Shaping a helical minibinder against 3-hydroxyisobutyrate dehydrogenase

The target was 3-hydroxyisobutyrate dehydrogenase from Coriobacteriales, possibly a single domain of it: MDKETLAYTASKVDEILAAPSASEDTKSFARAWKSAVTNGDDVDKATDTFLDAISEHRTTIDDLIAFAGSDVGKQVFGEEGANAMVAHSKKRKEAGAMFCDCAACRPCHELLHKFGREKADVYL

The starting design was a 63-residue minibinder: QTFKERAREIARLLARKKGDDFYFEAAHAFFPIVREYKKNNGDYNDPDFKEMAKAFRRIIKEQ

Co-folded model of the target and the binder:
Amino acid sequence: MDKETLAYTASKVDEILAAPSASEDTKSFARAWKSAVTNGDDVDKATDTFLDAISEHRTTIDDLIAFAGSDVGKQVFGEEGANAMVAHSKKRKEAGAMFCDCAACRPCHELLHKFGREKADVYL
Amino acid sequence: QTFKERAREIARLLARKKGDDFYFEAAHAFFPIVREYKKNNGDYNDPDFKEMAKAFRRIIKEQ
């Protein structure tokens, strides 16, 4: 891994760790990557492991639509907010988006795109 | 960091947003932590969850 790609990856990992919306699983994956880099482990292998993990834990747009439209989603966001989210997500799904892009998810998608594992237009 | 603390941080970040951007960002930011709450056997009738939901609706209402 070249120096610039390593710096880019480290920057995105820091964004994930700072994101309040990042799940504990996702933060655990990010911490394992940082430890591998700090310990002088095989960075390319650690990066592949990390990318596999965040790819498997992506929130799909279908998951988001189902949640936002549920009674719990309406409780959390209000009926108007939930309806706006469902309508917007359906438009993005029709345009080809497959995944959520919140503050925790966006740096994950940017990494997956950087390493050729995801097209840039597959998330909201 | 607790569920409630994470929710407050997200609410502070979103307090500066307006209109469709707010609804979009709010739903996308909170869905993963609410999903995780349920995954960890969280109870949607729990007072802590209801307090978080009430705080979000208040912010949304004032938009």

The site on the target had a largely nonpolar stretch formed by Leu64, Phe67, Val72, Val76, Phe77 and Met85. Around it lay the target's His88 and its loops bearing Pro20 to Ser23, Thr59, and Cys100 to Ala103. The binder's first helix began against the target's Pro20 loop, its second crossed the middle of the site, and its third lay by target Val76 and Phe77.

All structures and outcomes here were computed, and none was measured in an experiment. Each round mutated the current lead, initially the starting design, and was compared with it. Mutations were dropped unless described as carried forward.

Round 1 introduced Y44N and A53M, a predicted setback for binding. The binder's loop residue Tyr44 had rested on target Val72, and its Ala53, in the third helix, on target Val76. The variant could not be placed reliably, so its contacts were unknown. Trading an aromatic ring for a small amide may have uncovered nonpolar surface.

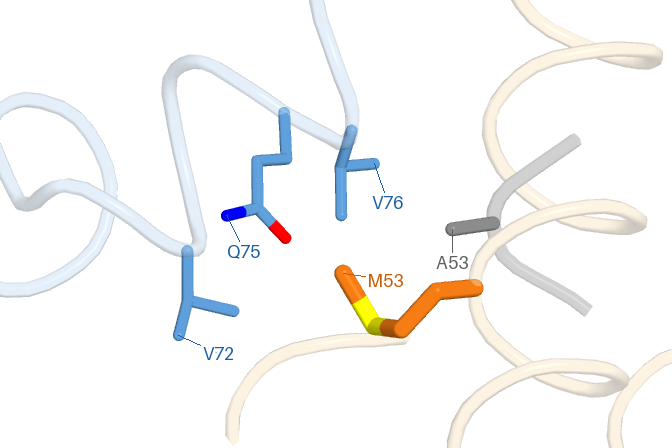
A53M near target Val72, Gln75 and Val76, with the old side chain gray, the new one orange and target residues blue. The close-ups each come from a single predicted structure, whose polar contacts are dashed; the description keeps to bonds found in a majority of the models.

In round 2, R6D and E9D gave a compromised predicted affinity. In the binder's first helix, Arg6 had hydrogen-bonded to the backbone of target Pro20 and Ala22, while Glu9 leaned on that proline. No dependable complex emerged. Aspartate is short and cannot donate hydrogen bonds as arginine does, which may have mattered.

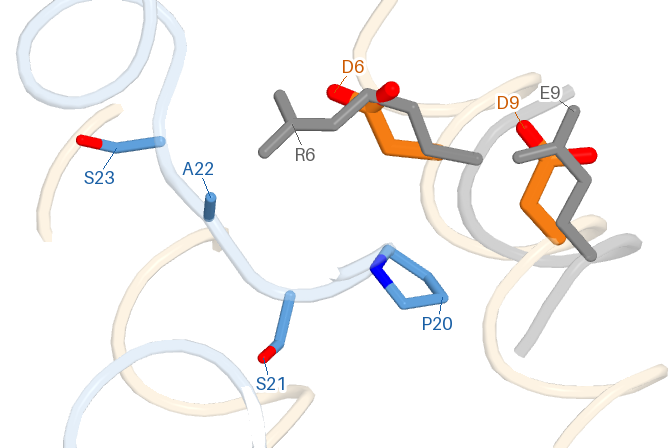
R6D and E9D beside target Pro20, Ser21, Ala22 and Ser23.

Round 3 combined E9R, A27E, F30Q and M52I, and binding was expected to decrease. In the binder's second helix, Ala27 had touched target Met85 and Phe30 had met target Phe77. Binder Met52 had no lasting contact. The new arrangement was uncertain, but putting a charge and an amide against nonpolar side chains was a plausible cost.

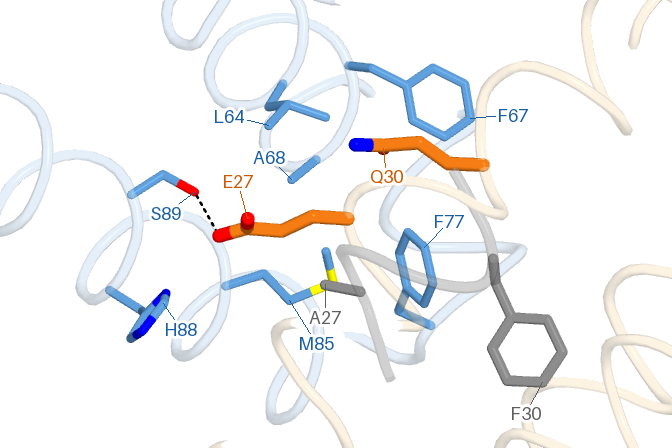
A27E and F30Q among target Leu64, Phe67, Phe77 and Met85.

With I10K, E25D, A27M and R57S in round 4, the predicted hold on the target loosened. Binder Ile10 had covered target Pro20 and Ser21. In the third helix, binder Arg57 had hydrogen-bonded to the backbone of target Gln75 and lain along target Phe77 and Gly78. Either contact could have suffered, but with four mutations and no trustworthy model, the cause stayed open.

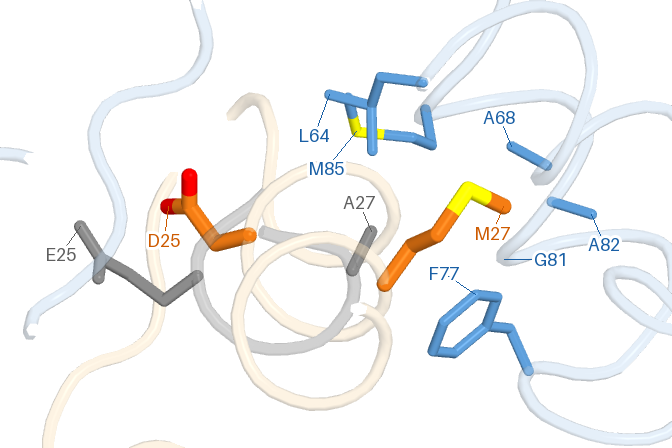
A27M and E25D, overlaid on the earlier pose, with target Leu64, Ala68, Phe77 and Met85.

Bearing R35I and E36K in round 5, the binder was predicted to bind less strongly. Its second helix had used Arg35 to hydrogen-bond with target Thr59, and Glu36 to contact target Ser23 and the backbone of target Glu24. The variant found no well-defined position. Isoleucine cannot form a side-chain hydrogen bond and lysine reversed a charge, but their effects were not separated.

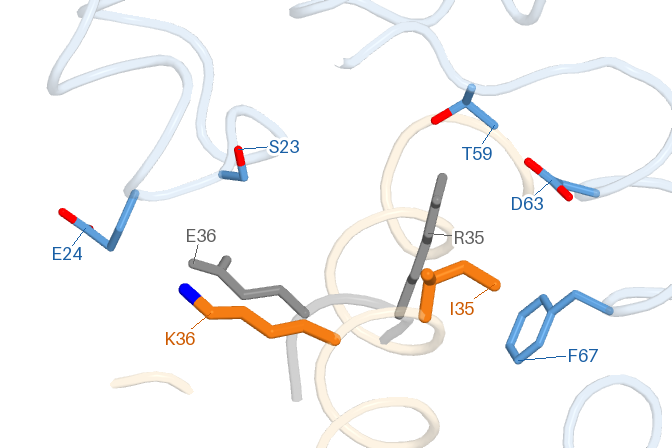
R35I and E36K, overlaid on the earlier pose, near target Ser23, Glu24 and Thr59.

Round 6 brought in M52A and R57N, a neutral change for predicted binding. Binder position 52 stayed out of steady contact. The binder's new Asn57 hydrogen-bonded to the backbone of target Val76 in place of Gln75, and its Phe30 also reached that valine. A neutral amide could apparently stand in for arginine at this backbone edge.

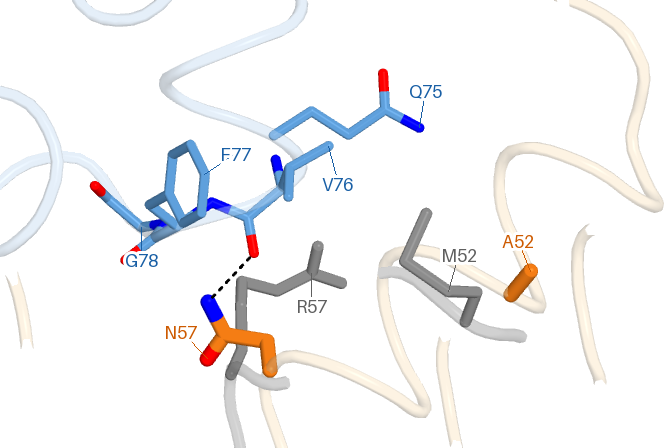
R57N and M52A, with target Gln75, Val76, Phe77 and Gly78.

In round 7, R6E, E36K, Y44I and F49L gave a poorer computed affinity. The binder lost the arginine that had bonded to the target's Pro20 loop, along with the rings of Tyr44 and Phe49, which had covered target Val72 and Val76. Smaller side chains may have covered those valines less well, though no credible complex was available to check.

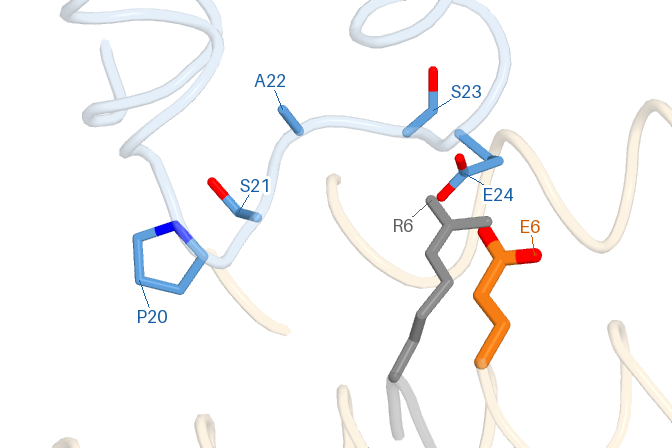
R6E beside the target segment from Pro20 to Glu24.

Round 8 paired H28V with I33Q, and binding was expected to fall. Binder His28, central in the second helix, had contacted target Leu64, Cys100, Cys102 and Leu124 and hydrogen-bonded to target Asp101. Binder Ile33 had touched target Ser21. The variant's placement was unresolved, but valine offers neither histidine's reach nor its polar nitrogens.

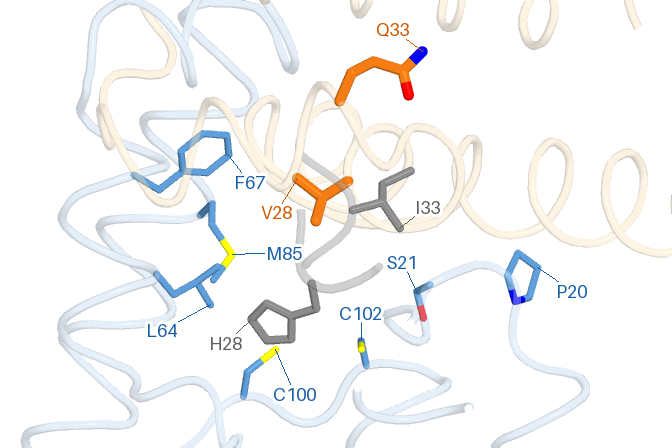
H28V and I33Q, overlaid on the earlier pose, near target Ser21, Leu64, Cys100 and Cys102.

With Y23F, F24V, A27F and R57K in round 9, the modelled hold was essentially unchanged. Where binder Ala27 had touched only target Met85, phenylalanine also reached target Leu64, Ala68 and Phe77, revealing room for a large nonpolar group. Binder Lys57 kept the backbone bond to target Gln75, and binder Phe23 shifted from target Ala84 toward Glu80. However, binder Val24 lost target Leu124, and binder His28 lost target Leu64 and Cys100. Gains and losses may have cancelled.

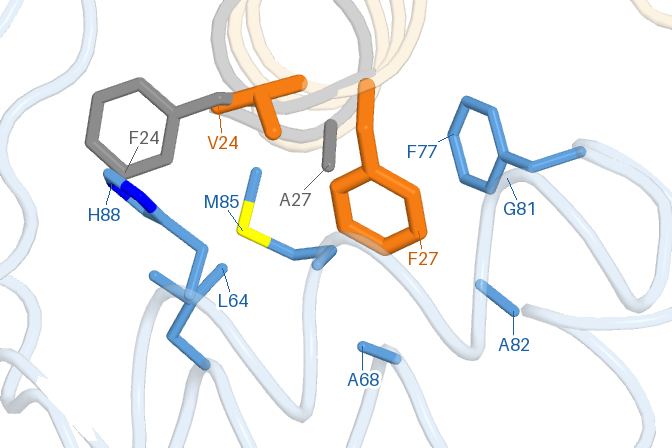
A27F and F24V among target Leu64, Ala68, Phe77, Met85 and His88.

Carrying R6Y, I10F, K50G and A53F in round 10, the binder was predicted to bind more weakly. Aromatic rings replaced binder Arg6 and Ile10 against the target's Pro20 loop, and binder Ala53 against target Val76. Binder Lys50 had only grazed target Gln75, but glycine there could have destabilized the third helix. No reliable structure distinguished these possibilities.

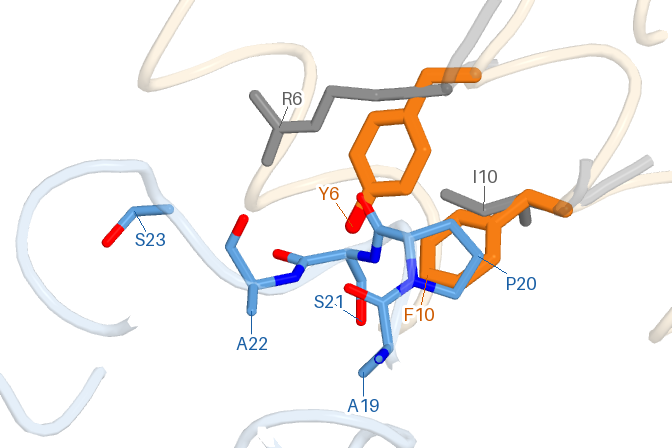
R6Y and I10F, overlaid on the earlier pose, beside target Ala19 to Ser23.

Round 11 introduced R35E and A53R, a change predicted to be neutral. Binder Glu35 gave up the hydrogen bond to target Thr59, while binder Arg53 lay along target Gln75 as well as Val76. Binder Phe56 moved from that valine to target Met85. Position 53 evidently had room for a long side chain, and the lost bond was either dispensable or compensated.

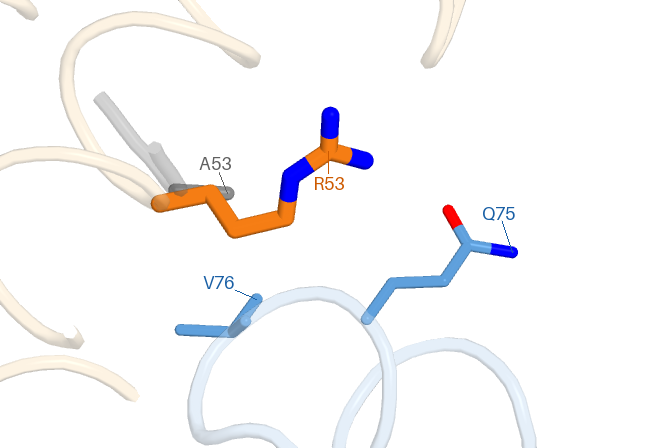
A53R next to target Gln75 and Val76.

In round 12, I10Y and H28M gave a reduced predicted affinity, with no settled binding geometry. Tyrosine added bulk where binder Ile10 had met target Pro20 and Ser21. Methionine at binder position 28 could not reproduce the hydrogen bond to target Asp101. As in round 8, losing histidine's polar ring was a suspect, though never tested alone.

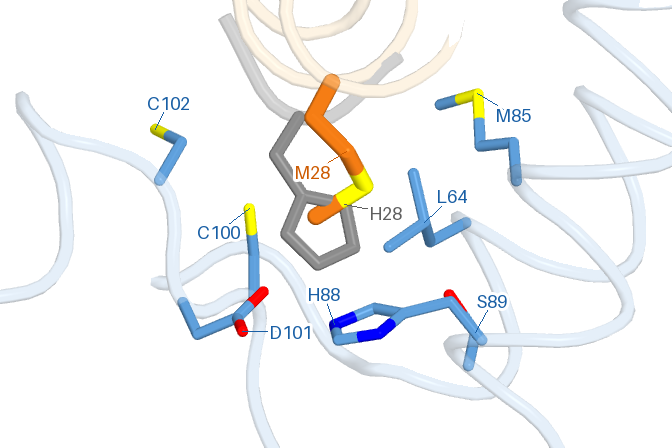
H28M near target Leu64, His88, Cys100, Asp101 and Cys102.

Round 13 combined E9I and A53F, and binding was expected to increase greatly. Binder Ile9 still met target Pro20, and binder Phe53 still met target Val76, but each now offered more nonpolar surface, a likely advantage against such partners. Binder Phe56 moved from target Val76 to Met85, and binder Ile60 reached target Gly81. A53F had also appeared in round 10, so its company mattered. Both mutations were carried forward in the new lead.

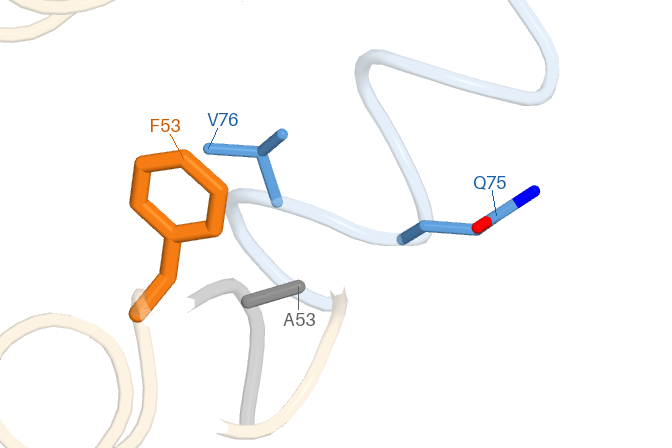
A53F next to target Gln75 and Val76.

With D20W and R57Y in round 14, the predicted hold loosened sharply. In the current lead, binder Asp20, at the start of the second helix, hydrogen-bonded to target His88. Binder Arg57 bonded to the backbone of target Gln75 and lay over target Val76 and Phe77. Bulky rings may have disrupted both polar contacts, but the variant could not be positioned with any certainty.

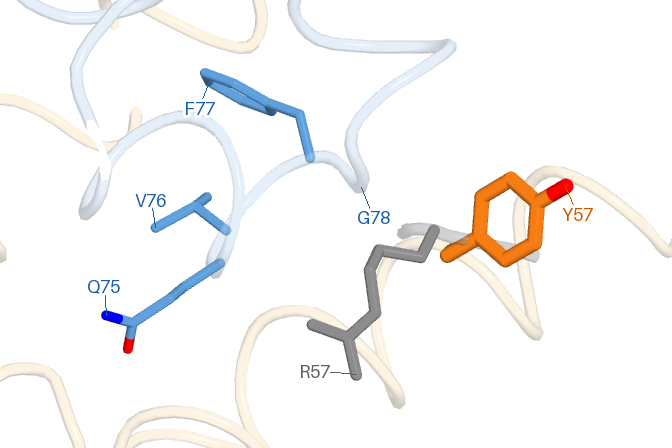
R57Y, overlaid on the earlier pose, near target Gln75 to Gly78.

Bearing E25D and R57S in round 15, the binder was predicted to bind far less strongly. Its Glu25, in the second helix, had formed a salt bridge with target Arg106. Both replacements were shorter, and serine probably could not reach the target backbone as arginine, lysine and asparagine had. No convincing complex was obtained to confirm this.

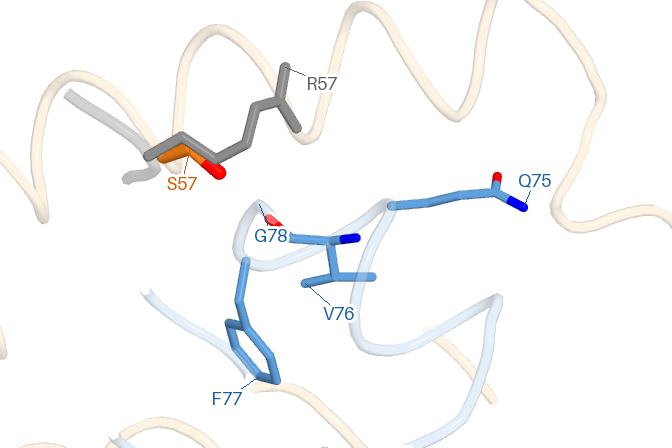
R57S, overlaid on the earlier pose, beside target Gln75, Val76 and Phe77.

Round 16 introduced I9W and D20W, a setback for computed binding. Binder Trp20 spread over target Ala84, Met85 and His88 but lacked aspartate's hydrogen bond. Binder Trp9 no longer held target Pro20, and binder Arg6 and Ile10 also lost contacts with that loop. New contacts from binder Ala26 and Ala27 to target Phe77 apparently did not compensate.

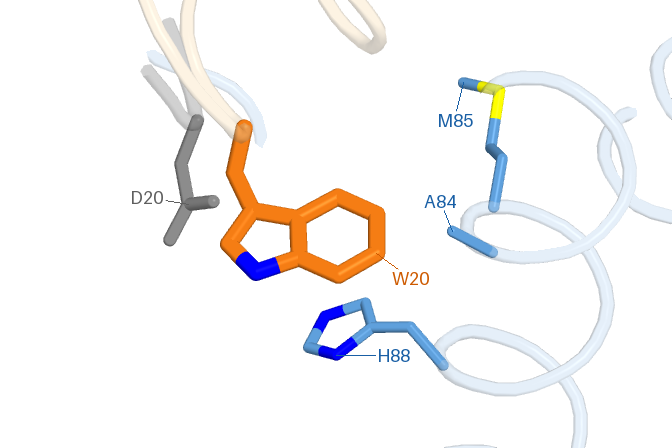
D20W against target Ala84, Met85 and His88, with the old binder overlaid on the new pose.

In round 17, D20E and R57S gave a severely compromised predicted affinity, again without a dependable structure. Glutamate kept the charge of binder Asp20 but lengthened the side chain facing target His88. Serine again removed the arginine that had reached target Gln75. Every variant with R57S had fared worse, which cast suspicion on it without isolating it.

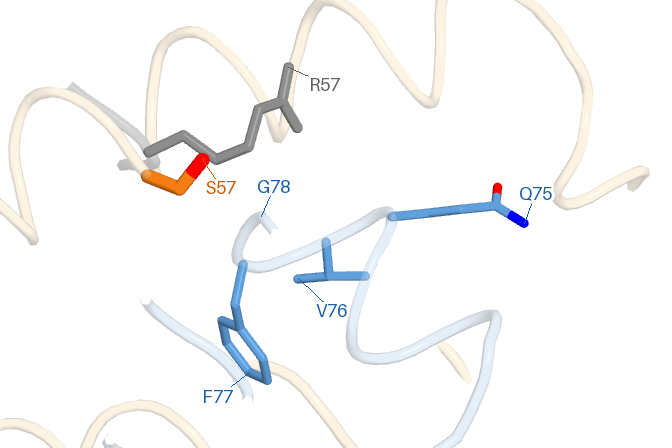
R57S, overlaid on the earlier pose, with target Gln75, Val76, Phe77 and Gly78.

Round 18 paired F31W with P32N, and binding was expected to rise. Binder Trp31 met target Thr59, Asp63 and Phe67 as phenylalanine had, but with a broader ring. Binder Pro32 had only brushed target Ser21, whereas asparagine hydrogen-bonded to its backbone and touched target Ser23. Removing a mid-helix proline may also have helped. Binder His28 gained a hydrogen bond to target Thr59, and binder Glu25 one to the backbone of target Ala103, while the first helix lost contacts with target Pro20. Both mutations were carried forward.

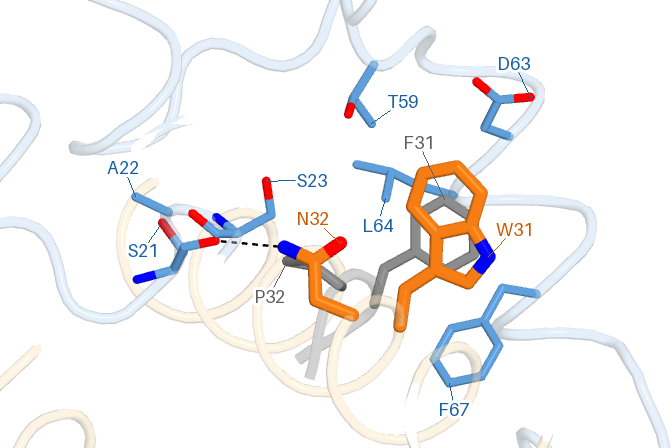
F31W and P32N among target Ser21, Ser23, Thr59, Asp63 and Phe67.

With D21S, E25D, A26S and A27M in round 19, the predicted hold tightened. Binder Ala27 had been touching only target Leu64, and methionine extended to target Ala68, Phe77 and Met85 too, plausibly filling the space seen in round 9. Binder Ser26 settled against target Met85, while binder Ser21 made no steady contact. Binder Asp25 let go of target Pro20 and Ser21 but kept target Cys102 and the Ala103 backbone bond. Binder Phe24 gained target Cys102, and binder Asp20 lost a salt bridge to target Arg92. A27M and E25D had both appeared in poorer variants, so context seemed important. All four were carried forward.

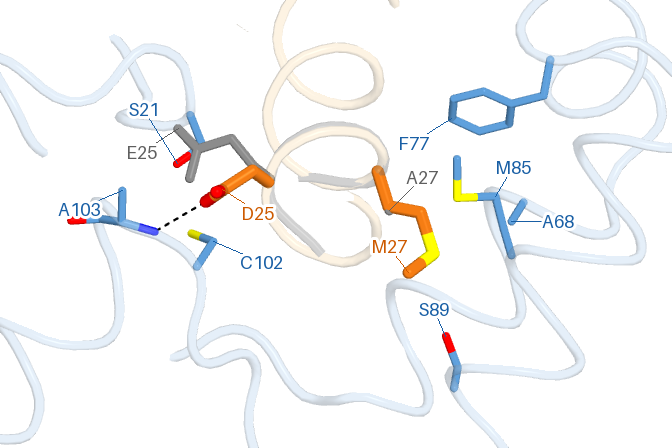
A27M and E25D with target Ala68, Phe77, Met85, Cys102 and Ala103.

That variant was the best overall, with a confidently modelled interface and far better predicted binding than the start. It carried E9I, D21S, E25D, A26S, A27M, F31W, P32N and A53F: QTFKERARIIARLLARKKGDSFYFDSMHAFWNIVREYKKNNGDYNDPDFKEMFKAFRRIIKEQ

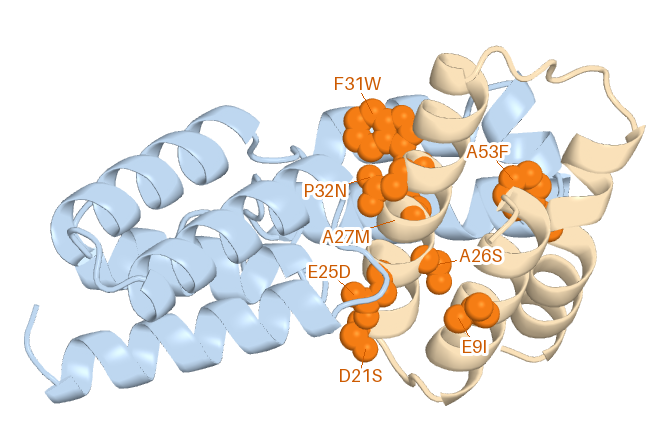
The whole final complex, with the target pale blue, the binder pale orange and side chains that differ from the start as orange spheres.

The predictions favored a binder whose second helix covered the target's nonpolar stretch with large side chains. Binder Phe24 lay among target Ile61, Leu64, His88 and Cys102, binder Met27 between target Leu64 and Met85, and binder Phe30 and Trp31 against target Phe77 and Phe67, respectively. The binder's Tyr44, Phe49, Phe53, Phe56 and Ile60 extended that cover from target Val72 to Met85.

At the edges, the predictions favored polar groups able to reach a hydrogen-bond partner: binder Asp25, Asn32 and Arg57 for the target backbone, and binder His28 for target Thr59. Lysine or asparagine also seemed tolerated at binder position 57. They disfavored variants with serine or tyrosine there, a replaced His28 or Asp20, charged or amide groups at binder positions 27 and 30, or substitutions at binder Arg6 and Ile10. Because mutations always came in groups, each of these preferences remained an inference.